# Designing a nanobody against Mini-ribonuclease 3

Our target is Mini-ribonuclease 3, a compact member of the RNase III family. The site is a helical surface that mixes aromatic side chains with arginines and a cluster of glutamates.

Target sequence: MNTTTLAYMGDAIYEAYVRAHLLRSGTTDTNRLHRAAVAYVRADAQAAAVRELLPSLPEEEQSLVRRARNKRSISKAKNADPVTYKWATAFEALIGYLFLAGKTEQMEEIITRAIQSTGGANGKKTGEESVSGPAGRLLSDQPRSDKGSG

Starting nanobody: QLQLQESGPGLVKPSETLSLTCTVSGGLVSLIGVLWSWIRQPPGKGLEWIGHIDYLERTKYNPSLENRVTISVDTSKNQFSLKLSSVTAADTAVYYCARSRVGQRNPLDFDYRGQGTLVTVSS

Predicted starting complex, target first:
């Protein structure tokens, strides 16, 4: 399956897990849910997560991540640099692949680590982690939904 | 491969506290969207749900046991635990730890279960 199509699917799946996590954690207001979700789904958070995970993945999944990262694409430049956008796309392609391959346990472990990394990064804004940006709704909306639709 | 292993004393005196630990290997006790459950099967009887703890450390207990049960998690050791106070011979059972999904209606519907450990309450 095309890595762009996998990323399209992975975007929806990761968003669903993030929203479910936030709801279970007590964020029930839709505006607050939307704003809180931005911190997890924005391109730099996804890029940081997949870069950290890459060495621990099986070889076939590492290859998928590299292919998705290296896929030529037109970036909309929604405040995300091209390198970050490509890594975020690779993260989403990995999630989409694991979902469609029925590797639910591994997918959920990766999602858990990504959510924990972003949540820990928000609490560690003392400069000790590789990625932690303040989340704005505008930043999160830009890099994810445009990849599959062009 | 995810594996659950129960550990703890096999013999407990009446009125004392039964204490068991479930060690999770090949997976995360913090895994999003899961419940970690304690279940028991008294001799010659069916499975009885004791309670669970979710990944946010929120607990729910069987109403018949809730005043005697504490379930807790230790993420640093990748373990979760059961304490059942004031035990009697009626608490003699094979005890299992198990994993299930948040939102399931049947508390005995789990995707992974340990091998079980017999706990006998006797003088």
């Amino acid at each position: 399956m095309n890595t762009t199509t996998l990323a399209y699917m992975g975007d929806a799946i990761y968003e669903a897990y993030v929203r479910a996590h936030l709801l279970r954690s007590g964020t029930t207001d839709t505006n607050r849910l939307h704003r809180a979700a931005v911190a997890y789904v924005r391109a730099d958070a996804q890029a940081a997560a997949v870069r950290e995970l890459l060495p621990s993945l099986p070889e076939e999944e590492q290859s998928l991540v590299r292919r998705a990262r290296n896929k030529r694409s037109i970036s909309k430049a929604k405040n995300a640099d091209p390198v970050t956008y490509k890594w975020a796309t690779a993260f989403e392609a990995l999630i989409g692949y694991l979902f469609l391959a029925g590797k639910t346990e591994q997918m959920e472990e990766i999602i858990t680590r990504a959510i924990q990394s972003t949540g820990g990064a928000n609490g560690k804004k003392t400069g000790e982690e590789s990625v932690s940006g303040p989340a704005g709704r505008l930043l999160s909306d830009q890099p994810r939904s445009d990849k599959g639709s062009g | 491969q995810l594996q659950l292993q129960e550990s703890g004393p096999g013999l407990v005196k009446p009125s004392e506290t039964l204490s068991l630990t479930c060690t999770v290997s090949g997976g995360l006790v913090s895994l999003i969207g899961v419940l970690w459950s304690w279940i028991r099967q008294p001799p010659g009887k069916g499975l009885e749900w004791i309670g669970h703890i979710d990944y946010l450390e929120r607990t729910k207990y069987n109403p018949s046991l809730e005043n005697r049960v504490t379930i807790s998690v230790d993420t640093s050791k990748n373990q979760f635990s059961l304490k059942l106070s004031s035990v009697t011979a009626a608490d003699t059972a094979v005890y299992y730890c198990a994993r299930s999904r948040v939102g399931q209606r049947n508390p005995l519907d789990f995707d992974y279960r340990g091998q079980g450990t017999l706990v006998t309450v006797s003088s």

Every structure and effect on binding here comes from computation, not experiment. Numbering runs sequentially along each chain, with no antibody scheme.

At the start, the binder's CDR1 loop lies across target His21 and the helix running from Glu108 to Gln116. CDR2 meets His21 and Arg24, while CDR3 offers arginines to Glu105 and Glu108. Each candidate makes one change to the template, the best design so far.

## G27Q

Binder Gly27, in CDR1, only grazes target Glu109. How does a glutamine here stack up against the template?

Prediction: Far behind it. No reliable pose emerges. Glycine may allow a backbone shape that the loop needs, and it stays.

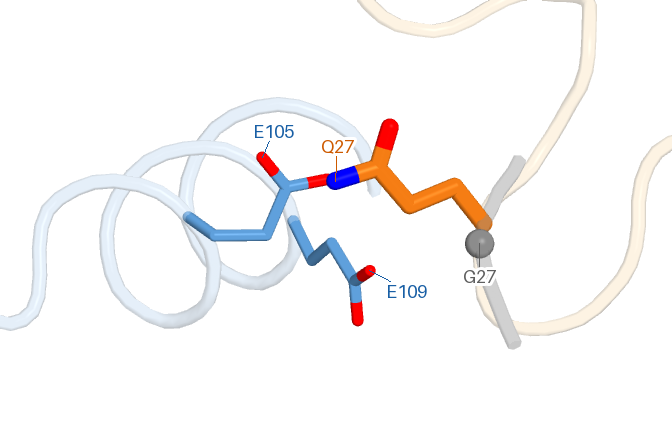
G27Q on the template's pose, with the old side chain gray, the new one orange, and target Glu105 and Glu109 blue. In every panel, a dashed line is a polar contact in that particular model; a bond that most other predictions lack is treated as absent in the text.

## I32Y

Binder Ile32, in CDR1, rests against target His21 while its backbone hydrogen-bonds to Thr112. Does tyrosine improve binding?

Prediction: No, it is a large regression. The candidate cannot be placed with confidence, perhaps because a broad ring fits poorly where a branched aliphatic side chain sits.

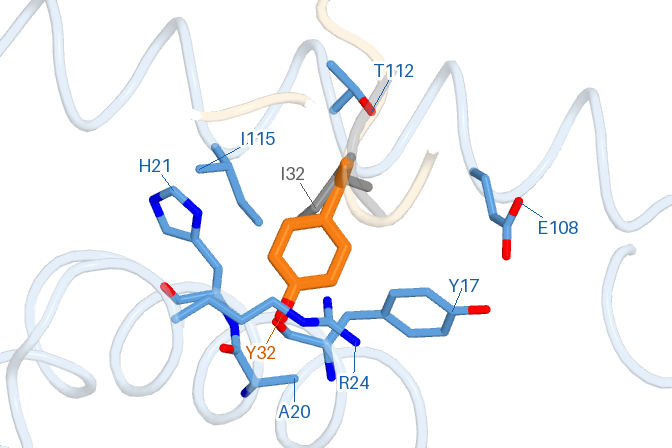
I32Y on the template's pose, among target residues including Tyr17, His21 and Thr112.

## L56V

Binder Leu56, in CDR2, leans on target Arg24. If the template acquires valine here, which way does binding move?

Prediction: Sharply downward, most likely. No convincing pose is found. Both residues are hydrophobic, so leucine's length and shape probably matter.

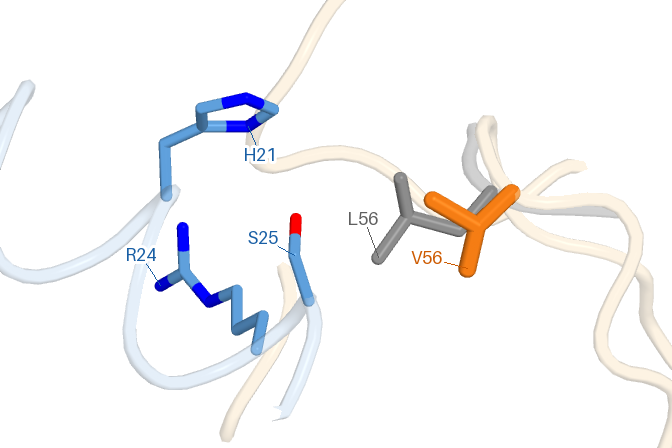
L56V on the template's pose, beside target His21, Arg24 and Ser25.

## S30D

Binder Ser30, in CDR1, hydrogen-bonds to target Gln116. What does aspartate do to affinity?

Prediction: It raises it. The pose shifts, and Asp30 keeps the bond to Gln116. A carboxylate may accept a hydrogen bond from the glutamine amide better than a hydroxyl does. S30D joins the template.

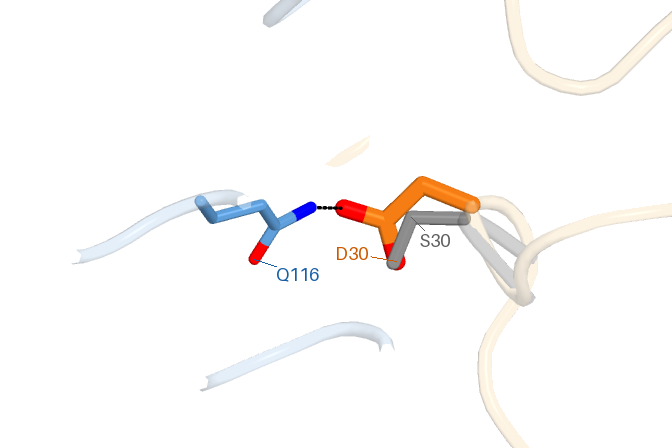
S30D and target Gln116, with the earlier binder overlaid on the new pose.

## D30K

Binder Asp30 now holds that hydrogen bond to target Gln116. Is reversing its charge with lysine harmful or helpful to the complex?

Prediction: Harmful. The binder adopts a different pose, where Lys30 lies against Gln116 without the hydrogen bond. A short acceptor seems to suit this spot, and Asp30 stays.

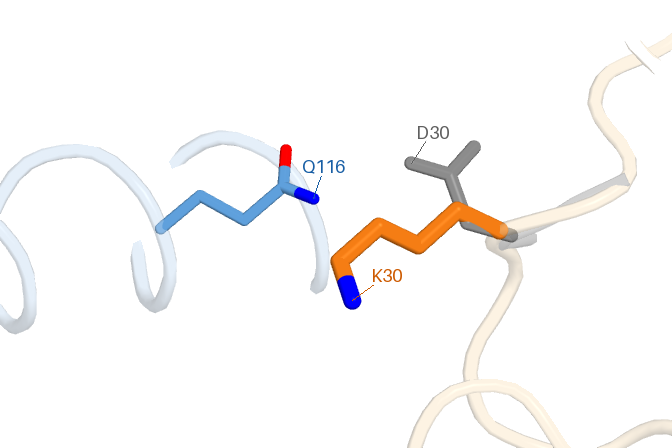
D30K and target Gln116, with the earlier binder overlaid on the new pose.

## R99L

Binder Arg99, in CDR3, forms a salt bridge with target Glu105. How does the leucine candidate compare with the template?

Prediction: Far behind, with no dependable pose. Leucine cannot pair with a glutamate, which suggests that the charge helps anchor CDR3.

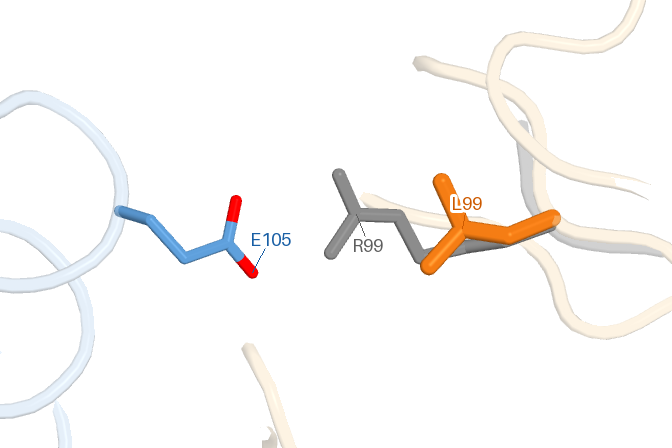
R99L on the template's pose, beside target Glu105.

## G27H

We return to binder Gly27 and its faint contact with target Glu109. Is histidine an improvement?

Prediction: No, a large regression. As with glutamine, the pose is uncertain, which supports the idea that the loop needs glycine's conformational freedom.

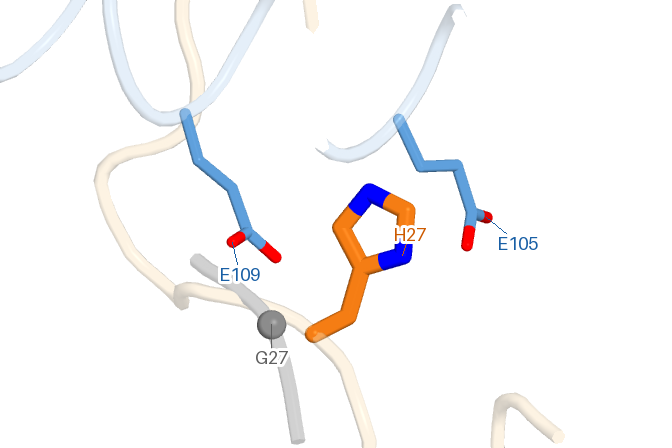
G27H beside target Glu105 and Glu109.

## V102I

In the current template, binder Val102 of CDR3 just brushes target Arg24. Suppose it becomes isoleucine: where does binding go?

Prediction: Upward, most likely. The pose shifts, yet Ile102 still only brushes Arg24, so the contacts do not explain the gain. V102I is carried forward with S30D.

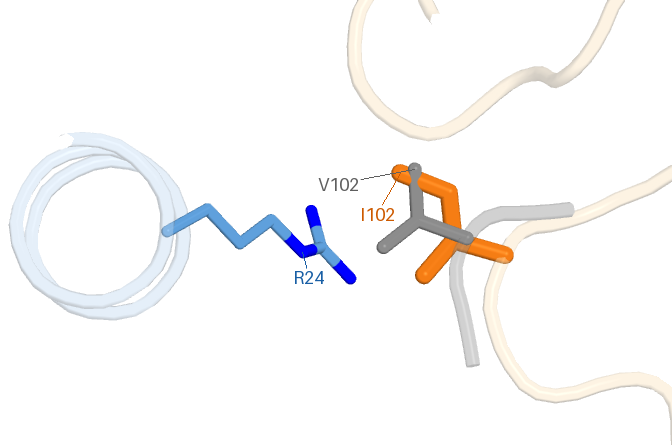
V102I beside target Arg24.

## G33L

Binder Gly33, in CDR1, scarcely reaches target Arg24. What does leucine do to affinity?

Prediction: It raises it. In a shifted pose, Leu33 nestles against target Tyr17 and Ala20, although binder Tyr55 loses its packing with Arg24. Covering an aromatic ring and a methyl group with a nonpolar side chain plausibly outweighs that loss. G33L enters the template.

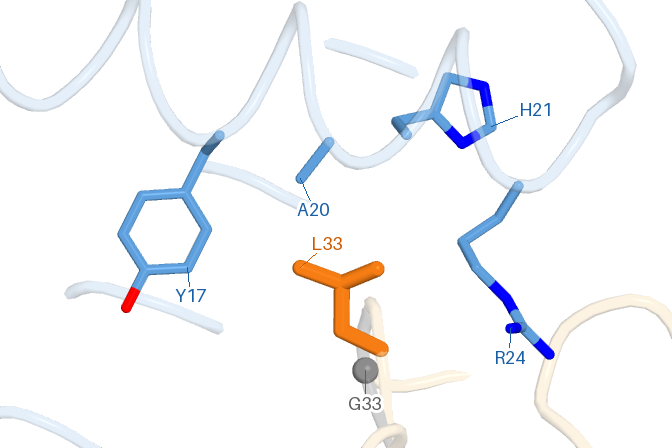
G33L with target Tyr17, Ala20, His21 and Arg24.

## D54Y

Binder Asp54, in CDR2, has no lasting contact with the target. Does tyrosine help or harm the complex?

Prediction: It harms it. The pose shifts, and Tyr54 hydrogen-bonds to target His21 while pressing against His21 and Arg24. Binder Ile32, Leu33 and Arg58 gain packing with target Thr112, His21 and Ser25, respectively.

However, binder Tyr55 loses its hydrogen bond to His21, Ile32 leaves target Tyr17, and Leu56 leaves Arg24. The new ring apparently displaces better interactions than it supplies, and Asp54 stays.

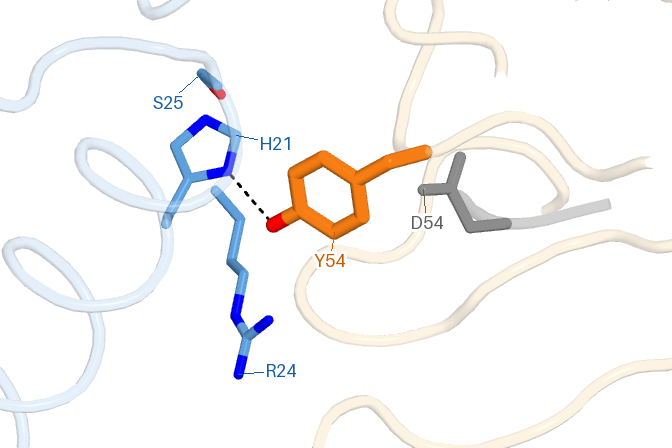
D54Y with target His21, Arg24 and Ser25.

## I32H

Binder Ile32 now touches target Tyr17 and His21, with its backbone still bonded to Thr112. How does histidine stack up against the template?

Prediction: Far behind it. His32 keeps the backbone bond and contacts His21, Thr112 and Ile115, but not Tyr17. Binder Asp54 also gains a salt bridge to target Arg24. Taken with the tyrosine result, this suggests that the position favors aliphatic packing over a ring bearing polar atoms.

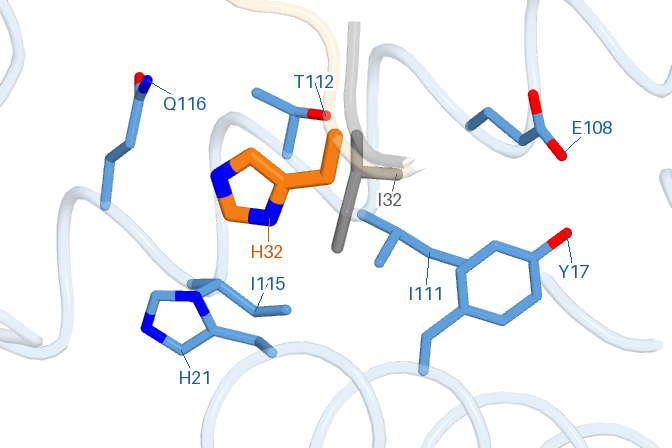
I32H among target residues including Tyr17, His21, Thr112 and Ile115.

## Y55Q

Binder Tyr55, in CDR2, lies against target His21 and hydrogen-bonds to it. Does glutamine improve binding?

Prediction: No, it is a regression. Gln55 hardly meets His21. Binder Ile32 trades its packing with target Tyr17 for Thr112, and binder Asp54 gains a salt bridge to Arg24. Glutamine can form hydrogen bonds, but probably lacks the reach and flat surface needed here.

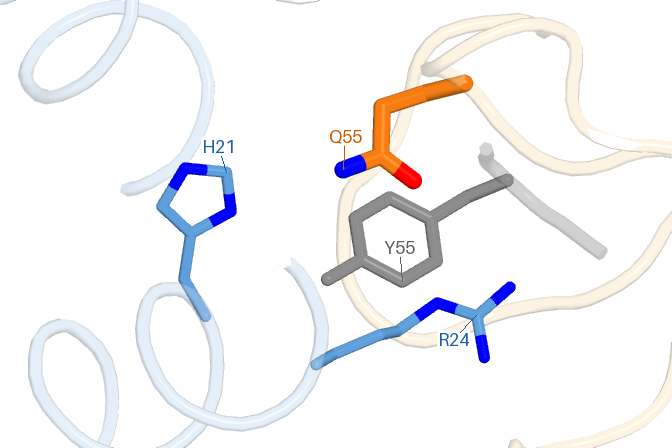
Y55Q with target His21 and Arg24.

## L56F

Binder Leu56 now sits against target Arg24 and Ser25. If the template takes phenylalanine here, which way does binding move?

Prediction: Steeply downward, most likely. No trustworthy pose appears. A larger hydrophobic residue fares poorly, as the smaller valine does, which points again to shape.

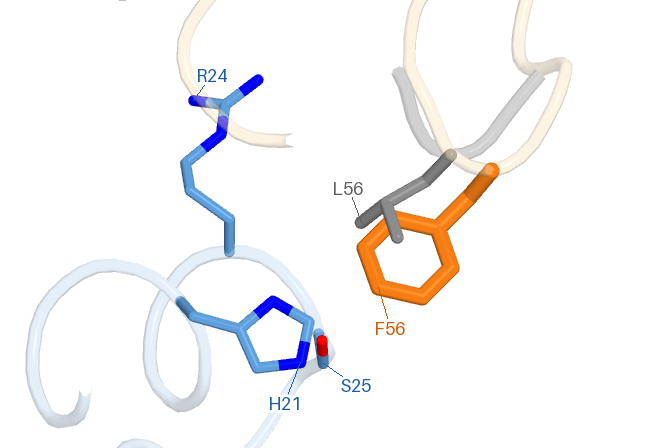
L56F on the template's pose, beside target His21, Arg24 and Ser25.

## L56G

Glycine removes the side chain that binder Leu56 lays against target Arg24 and Ser25. What happens to affinity?

Prediction: It falls greatly. The pose shifts and Gly56 makes no consistent contact. Binder Arg58 gains packing with Arg24, but that seems a poor substitute for leucine's fit.

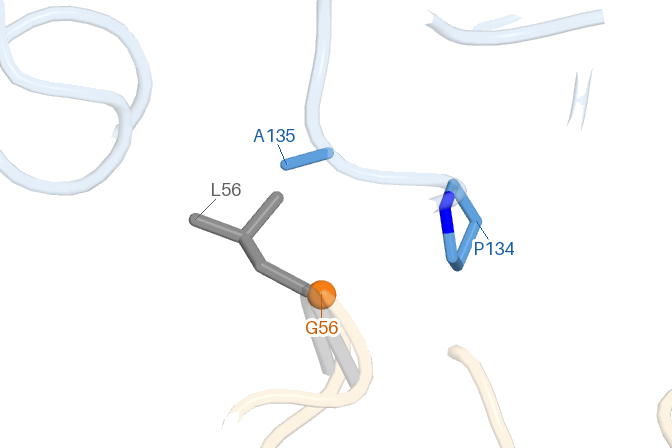
L56G with target Pro134 and Ala135, the earlier binder overlaid on the new pose.

## L33S

Binder Leu33 covers target Tyr17 and Ala20. Is serine harmful or helpful?

Prediction: Harmful. Ser33 merely skims Tyr17, Arg24 and Glu108, while binder Tyr55 regains its packing with Arg24. This resembles the arrangement with glycine, and suggests that nonpolar bulk is what leucine contributes.

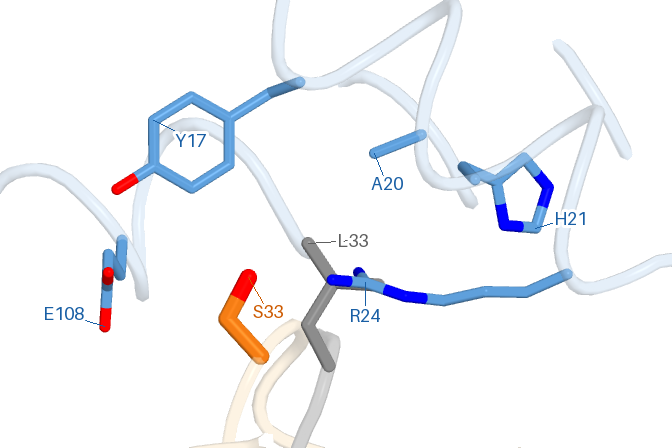
L33S among target residues including Tyr17, Ala20, Arg24 and Glu108.

## L31D

Binder Leu31, in CDR1, lies along target Glu108 and Glu109. How does the aspartate candidate measure up to the template?

Prediction: Far behind, without a credible pose. Leucine can rest on the glutamates' methylene groups, whereas aspartate is probably repelled by their charge.

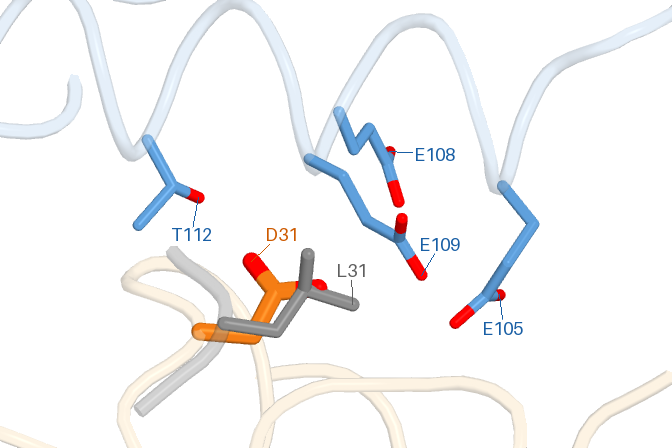
L31D on the template's pose, beside target Glu105, Glu108, Glu109 and Thr112.

## G27R

Binder Gly27 still makes only glancing contact with target Glu109. Does arginine improve binding?

Prediction: No, it is a large regression. Arg27 packs against target Glu105 and forms salt bridges with Glu105 and Glu109, so the contacts do not account for the loss. A cost to the loop's backbone shape would fit all three replacements of this glycine.

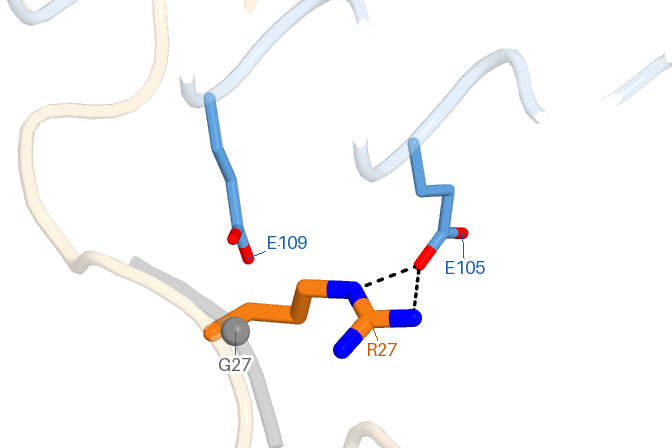
G27R with target Glu105 and Glu109.

## S30D/G33L/V102I

The best design carries S30D/G33L/V102I. It is predicted to bind far better than the starting nanobody, with moderate confidence in the modelled interface.

Final nanobody: QLQLQESGPGLVKPSETLSLTCTVSGGLVDLILVLWSWIRQPPGKGLEWIGHIDYLERTKYNPSLENRVTISVDTSKNQFSLKLSSVTAADTAVYYCARSRIGQRNPLDFDYRGQGTLVTVSS

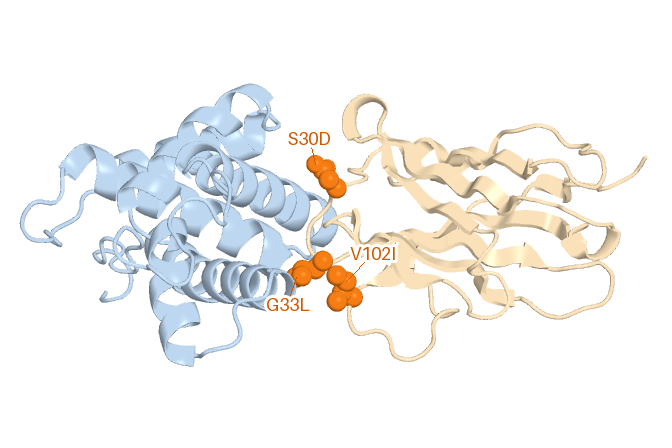
The final complex, with the target pale blue, the binder pale orange, and the S30D/G33L/V102I side chains as orange spheres.

So what does this target want? In CDR1, the predictions favor an aliphatic run: binder Leu31 on target Glu108 and Glu109, Ile32 on Tyr17 and His21, and Leu33 on Tyr17 and Ala20. Beside it, they favor a short hydrogen-bond acceptor, Asp30, facing target Gln116.

In CDR2, they favor Tyr55 against target His21 and a leucine at position 56 against Arg24 and Ser25. In CDR3, they favor the positive charge of Arg99 at target Glu105, and Ile102, which packs against Arg24 in the final model. Binder Leu28, Arg58 and Arg101 also make contacts, but no candidate tests them.

The predictions argue against replacing binder Gly27, putting lysine at 30 or an acid at 31, introducing rings at 32 or 54, and resizing Leu56. They also caution that a new contact may not pay if it disturbs a loop or the packing already in place.